The target is a bromodomain-containing protein from Perkinsus, possibly a single domain of it: MPDWERNEYRRLIQRICRHHKDVVEPFINPVPKNVPRYYDVISTPMDIGMIREKLDSFAYASRAEFEGDVRQMLSNAYLYNSPGEYVFERALEFHDLFNEQMNNTVAAVLEKAVQEEEAVMKTKRRRKA

The starting design is a 63-residue minibinder: MKEEVKEFLSNFPPEKQEKALELIELVLNPDLDGEEVSQHAYSFNGKQIKAIFEFVEKKIKEQ

The site is a mostly helical face of the target, running from Arg71 through Tyr78 and Leu79, round a loop at Ser82 and Pro83, and on from Phe88 to Asn99. The binder meets it with its third and fourth helices and the loop between them. All structures and rankings here are computed predictions, and none has been checked by experiment.

The first round changes Lys50 to Asp in the binder's fourth helix, and the variant ranks far lower than the start. Lysine lies against target Leu92 and forms a salt bridge with Glu89. With aspartate, no reliable complex is predicted, probably because it is too short for that packing and brings a negative charge toward another.

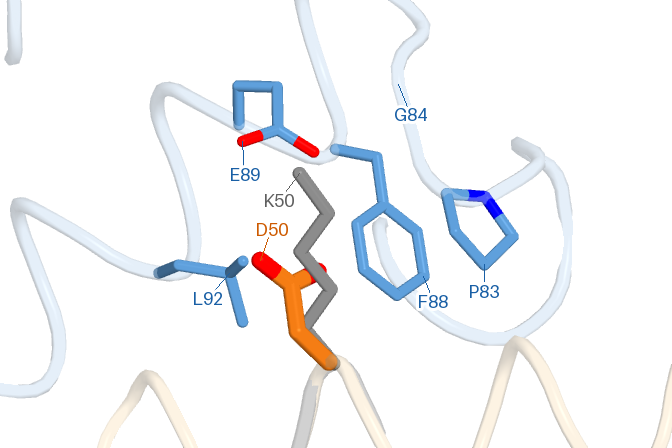
Lys50 to Asp, overlaid on the earlier pose near target Glu89 and Leu92, with the old side chain gray, the new one orange and target residues blue. These views use one predicted model apiece and draw its polar contacts as dashes; only those that persist from model to model count as bonds in the text.

Changing Glu57 to Gln, further along that helix, leaves the ranking about level. The amide hydrogen-bonds to target Ser82 as the acid does, so the charge seems unnecessary. The starting design remains the current lead.

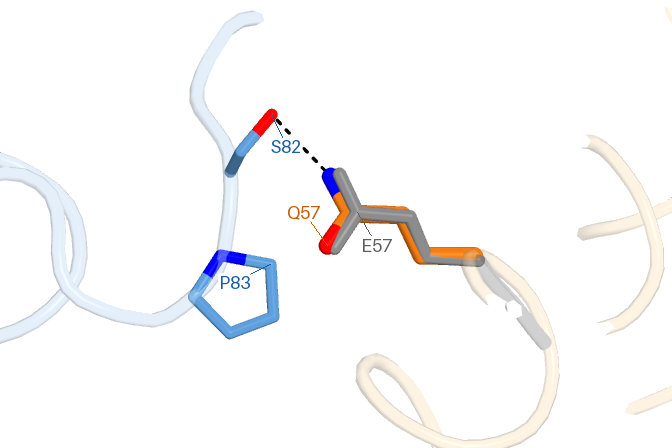
Glu57 to Gln, with target Ser82 and Pro83.

The next round combines Glu35 to Leu, Ser38 to His, Ala41 to Ile and Phe53 to Ile, and ranks far lower. It replaces a serine close against target Arg71 and Ser75, and a ring resting on Tyr78, Pro83 and Phe88. No dependable pose emerges to show which edit is responsible.

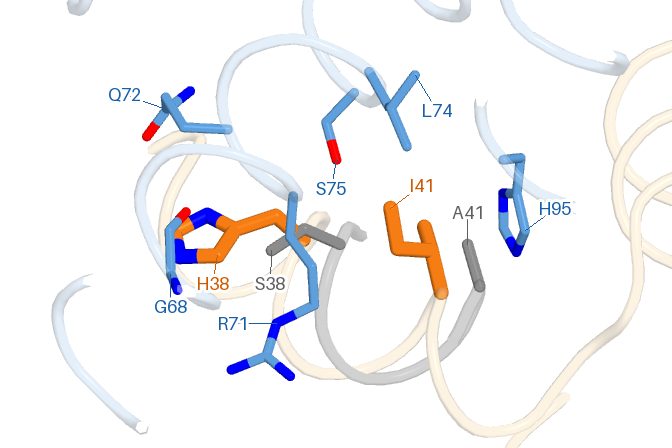
Ser38 to His and Ala41 to Ile, with target Arg71, Ser75 and His95.

With Gly34 to Gln, in the third helix, the design ranks far higher and becomes the current lead. Glycine only grazes the target. Glutamine lies against target Leu79 and hydrogen-bonds to the backbone of target Val41 and Ser43. Its length and amide tip appear to tie down an extra part of the site, even as binder Ser38 loses its backbone bond to Ser75.

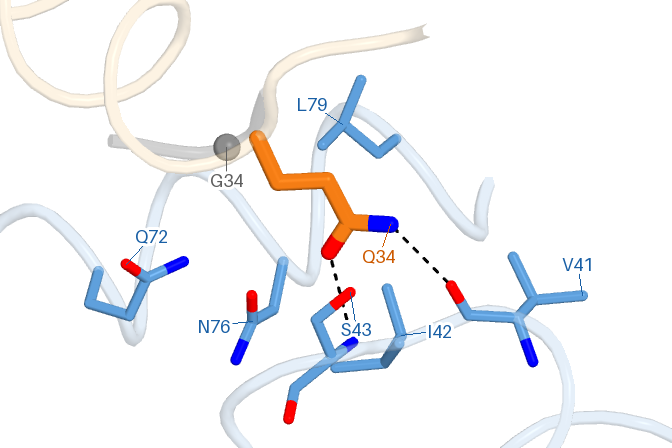
Gly34 to Gln, with target Val41, Ser43 and Leu79.

Glu54 to Thr, in the fourth helix, makes no real difference to the ranking and is not kept. The shorter side chain nearly loses touch with target Pro83, suggesting that this contact contributes little.

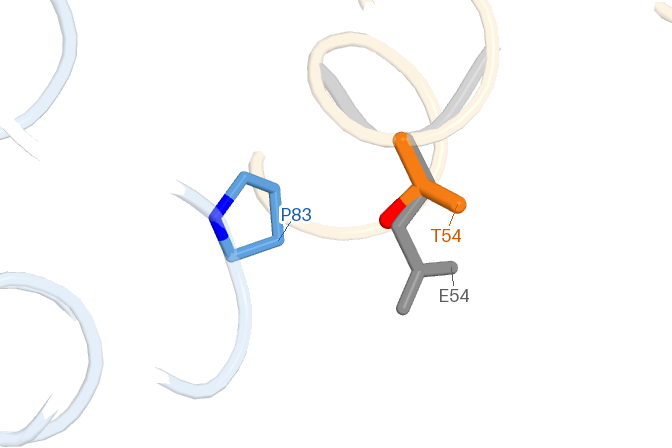
Glu54 to Thr, with target Pro83.

Next door, Phe53 to Ala ranks far lower. The ring sits against target Tyr78 and Phe88, whereas alanine touches Pro83 and Phe88 but misses Tyr78. A methyl group probably leaves too much of this aromatic patch uncovered.

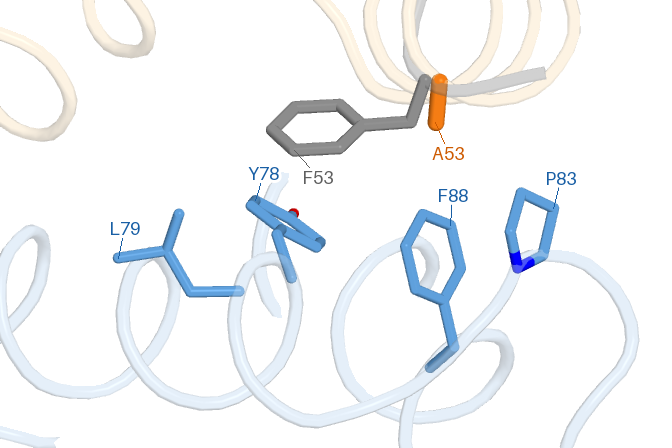
Phe53 to Ala, with target Tyr78, Pro83 and Phe88.

After Ser38 to Ala, in the third helix, the design ranks about the same, and the current lead stands. Alanine keeps the contact with target Arg71 and adds Gln72, so the hydroxyl looks dispensable.

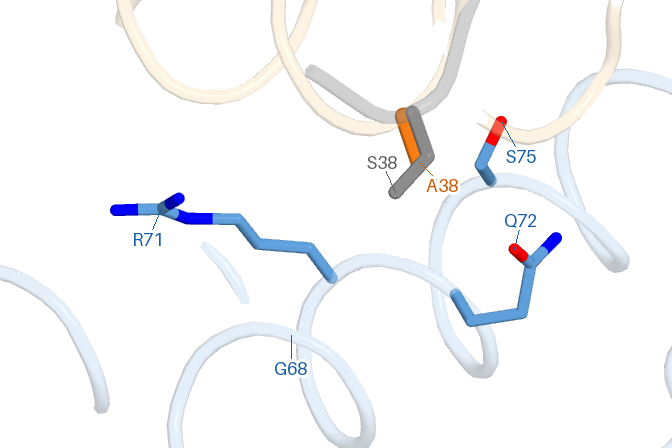
Ser38 to Ala, with target Arg71 and Gln72.

Glu54 to Leu also leaves the ranking essentially unchanged and is set aside. Leucine rests on target Pro83 as glutamate does. Binder Glu57 loses its hydrogen bond to Ser82 at no evident cost.

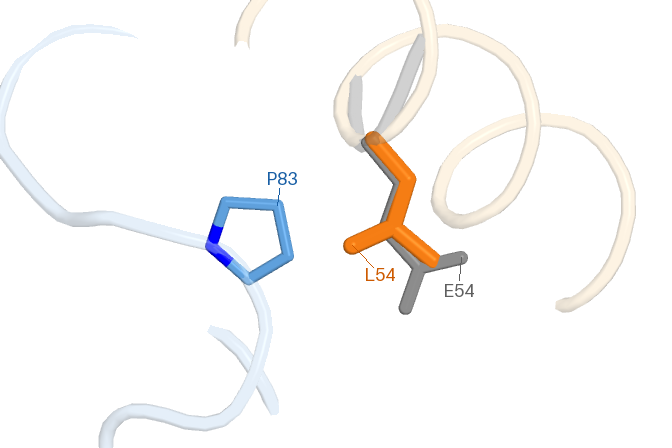
Glu54 to Leu, with target Pro83.

Ala41 to Leu, in the third helix, ranks higher and gives a new current lead. Alanine merely brushes target His95, while leucine settles among Arg71, Leu74, Ser75 and Tyr78, apparently filling a hollow with nonpolar bulk. Elsewhere, binder Gln34 adds a hydrogen bond to target Ser43, Tyr42 adds one to the Gly68 backbone, and Phe53 reaches Leu79.

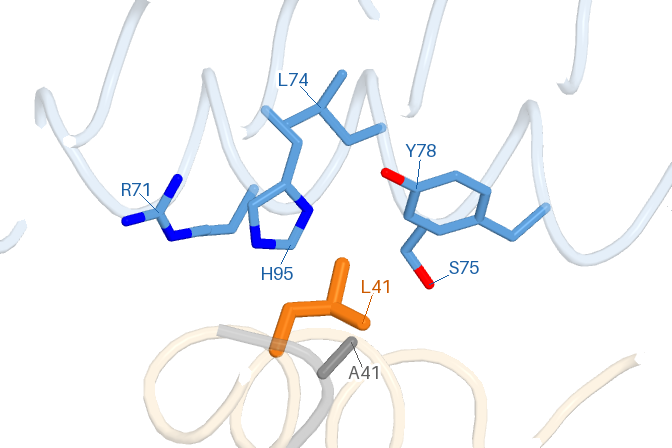
Ala41 to Leu, with target Arg71, Leu74, Ser75 and Tyr78.

Together, Leu32 to Phe, Val37 to Ile, Leu41 to Met and Gly46 to Lys rank far lower. The first two still touch target Leu79, and the lysine forms salt bridges with Glu93 and Asp96 in place of glycine's backbone bond to Asp96. Methionine gains a backbone bond to His95 but retains only Tyr78 from leucine's hollow. That lost packing is a plausible cause, though it is not tested alone.

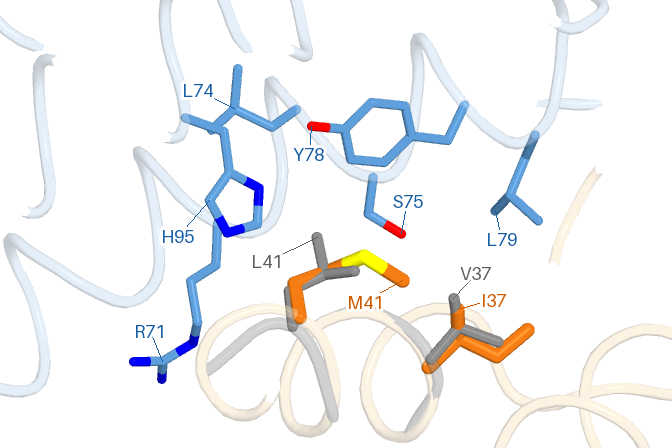
Leu41 to Met and Val37 to Ile, with target Leu74, Tyr78, Leu79 and His95.

A round with Glu54 to Asp ranks level with the current lead, which stays. Aspartate still meets target Pro83. With threonine and leucine also tolerated, neither charge nor length seems important here.

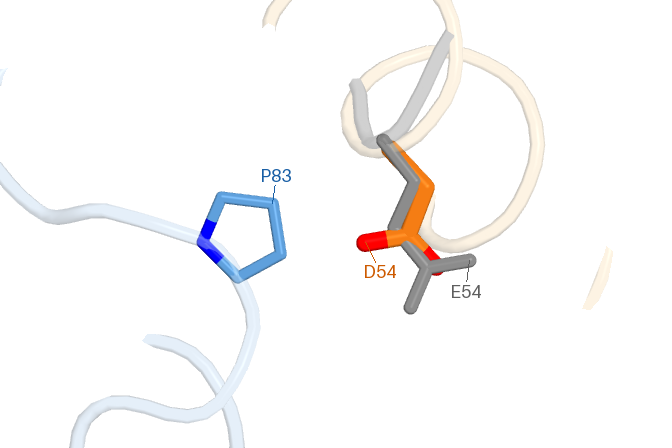
Glu54 to Asp, with target Pro83.

The variant carrying Ser10 to Pro, Gln34 to Asp, Val37 to Leu and Ile49 to Val ranks far lower. Aspartate makes new hydrogen bonds, including to target Thr44 and Gln72, but leaves Leu79, as does the leucine at 37. The smaller valine at 49 loses target His95. Proline, away from the interface, could disturb the binder's first helix. The new bonds evidently do not compensate, and the blame cannot be divided.

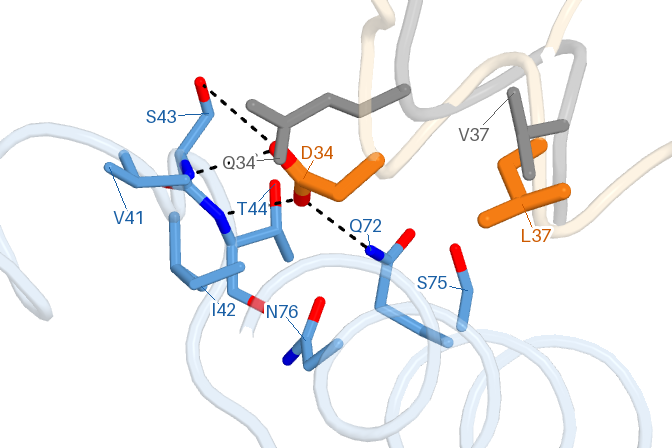
Gln34 to Asp and Val37 to Leu, with target Ser43, Thr44, Gln72 and Ser75.

Val37 to Ala, Tyr42 to Met, Lys50 to Tyr and Glu57 to Ser, made at once, rank far lower. The shortened residues at 37 and 57 lose steady contact with the target, and methionine trades tyrosine's contacts with target Glu67 and Gly68 for Leu74 and His95. Tyrosine at 50 covers Pro83 and Leu92 but cannot form the salt bridge with Glu89, a loss that may matter given the earlier aspartate result.

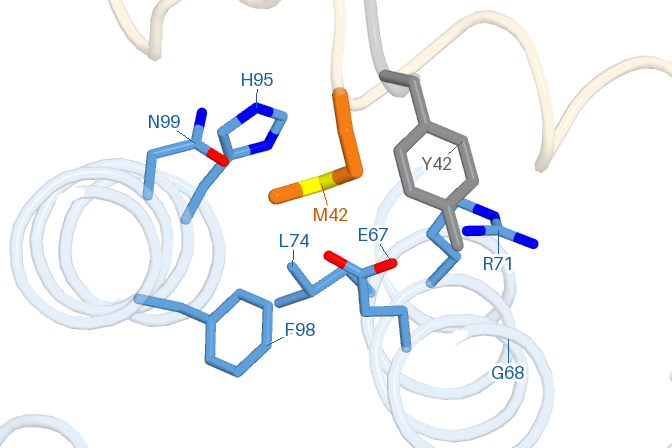
Tyr42 to Met, with target Glu67, Gly68, Arg71, Leu74 and His95.

The design also ranks far lower with Ser38 to Ala, Phe44 to Lys, Ile49 to Phe and Lys50 to Ala. No trustworthy pose is predicted, so any explanation is tentative. Alanine at 50 cannot pair with target Glu89, and a ring at 49 may crowd the space that isoleucine occupies among Tyr78, Leu92 and His95.

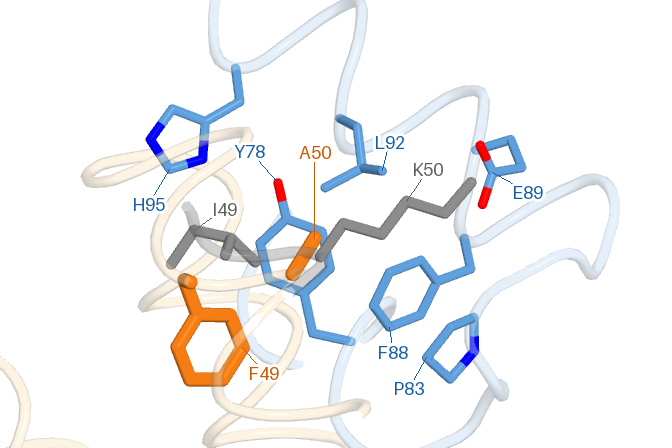
Ile49 to Phe and Lys50 to Ala, overlaid on the earlier pose near target Tyr78, Glu89, Leu92 and His95.

Combining Gln34 to Tyr, Ser38 to Ala, Glu54 to Asp and Glu57 to Leu puts the design far lower in the ranking. Tyrosine lies against target Ile42, Asn76 and Leu79 but gives up glutamine's bonds to Val41 and Ser43, while leucine cannot bond to Ser82. Since the edits at 38 and 54 were each neutral alone, suspicion falls on the other two, especially the tyrosine.

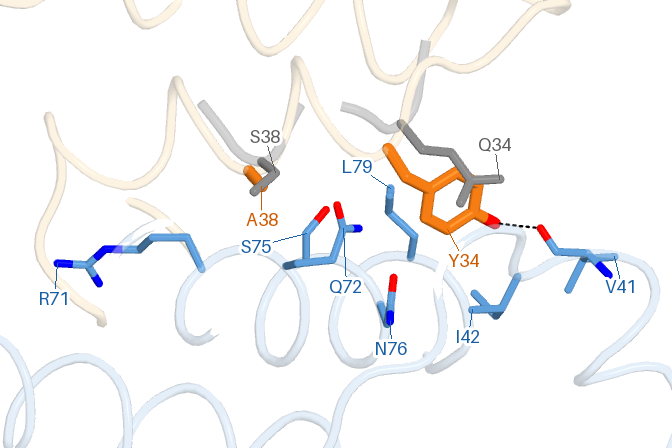
Gln34 to Tyr and Ser38 to Ala, with target Val41, Ile42, Arg71, Asn76 and Leu79.

Another round brings Leu32 to Asn, Ser38 to Phe, Leu41 to Val and Phe44 to Leu, and it ranks far lower. Asparagine lets go of target Leu79, and valine reaches only Tyr78 in the hollow. The bulky ring at 38 lies on Gln72 and Ser75 and might hold the helix away. The backbone bond from 44 to target His95 survives. Any of the other changes could account for the drop.

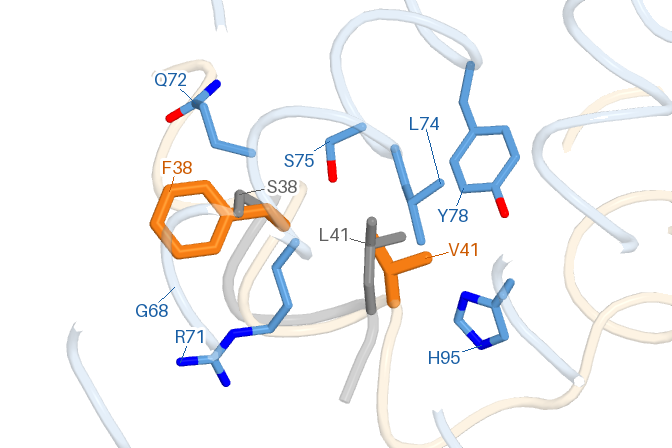
Leu41 to Val and Ser38 to Phe, with target Gln72, Leu74, Ser75 and Tyr78.

With Met1 to Pro, Val27 to Leu, Ser38 to Ala and Tyr42 to Gly, the design ranks higher and takes over as the current lead. Proline makes no steady contact, leucine just reaches target Leu79, and alanine lies against Arg71 and Gln72. Glycine gives up nearly all of tyrosine's contacts, yet new backbone hydrogen bonds join binder Leu41 to target His95 and binder Phe44 to Asn99. Removing the ring may let this stretch settle closer, but no single edit can be credited.

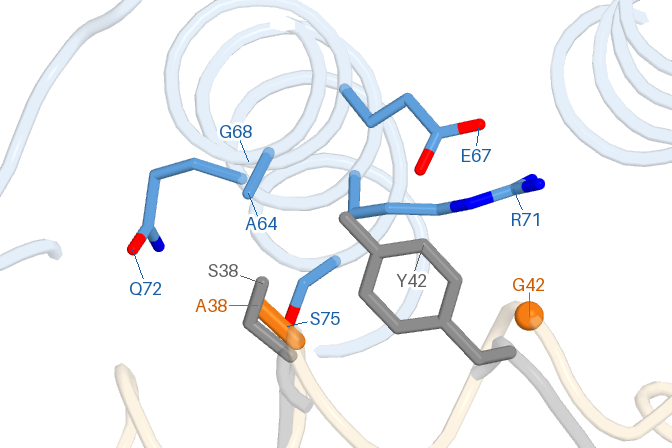
Ser38 to Ala and Tyr42 to Gly, with target Glu67, Gly68, Arg71 and Gln72.

This design is the best overall, ranking far higher than the start with a confidently predicted interface. It carries Pro1, Leu27, Gln34, Ala38, Leu41 and Gly42: PKEEVKEFLSNFPPEKQEKALELIELLLNPDLDQEEVAQHLGSFNGKQIKAIFEFVEKKIKEQ

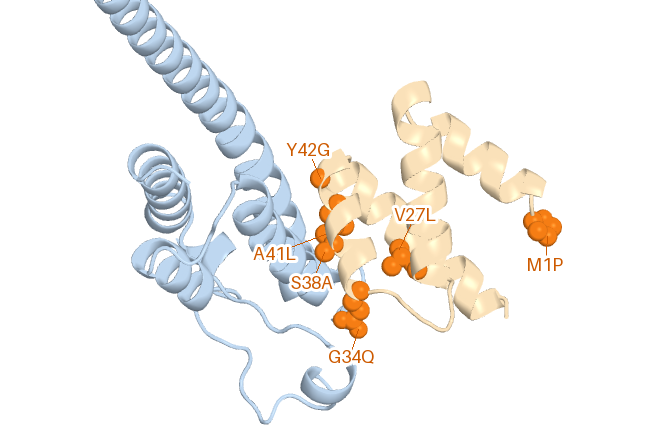
The final complex, with the target pale blue, the binder pale orange and side chains that differ from the start as orange spheres.

For this target, the predictions favor a binder with glutamine at 34 reaching the backbone of target Val41 and Ser43, leucine at 41 filling the hollow by Leu74 and Tyr78, phenylalanine at 53 covering Tyr78 and Phe88, and lysine at 50 pairing with Glu89. Single edits support each of these choices.

On weaker evidence, they favor keeping binder Leu32 on target Leu79, Ile49 among Tyr78, Leu92 and His95, and the backbone from 41 to 46 within bonding distance of His95, Asp96 and Asn99. Serine or alanine suits binder position 38, position 42 needs no large side chain, 54 is permissive, and 57 accepts an acid or an amide.

The clearest things to avoid are an acid at 50 and a small residue at 53. Bulk at 38 and replacements for Gln34 or Leu41 also look risky, though those warnings come from combined edits. Extra salt bridges and hydrogen bonds do not rescue the variants that lose nonpolar packing around target Leu74 or Leu79.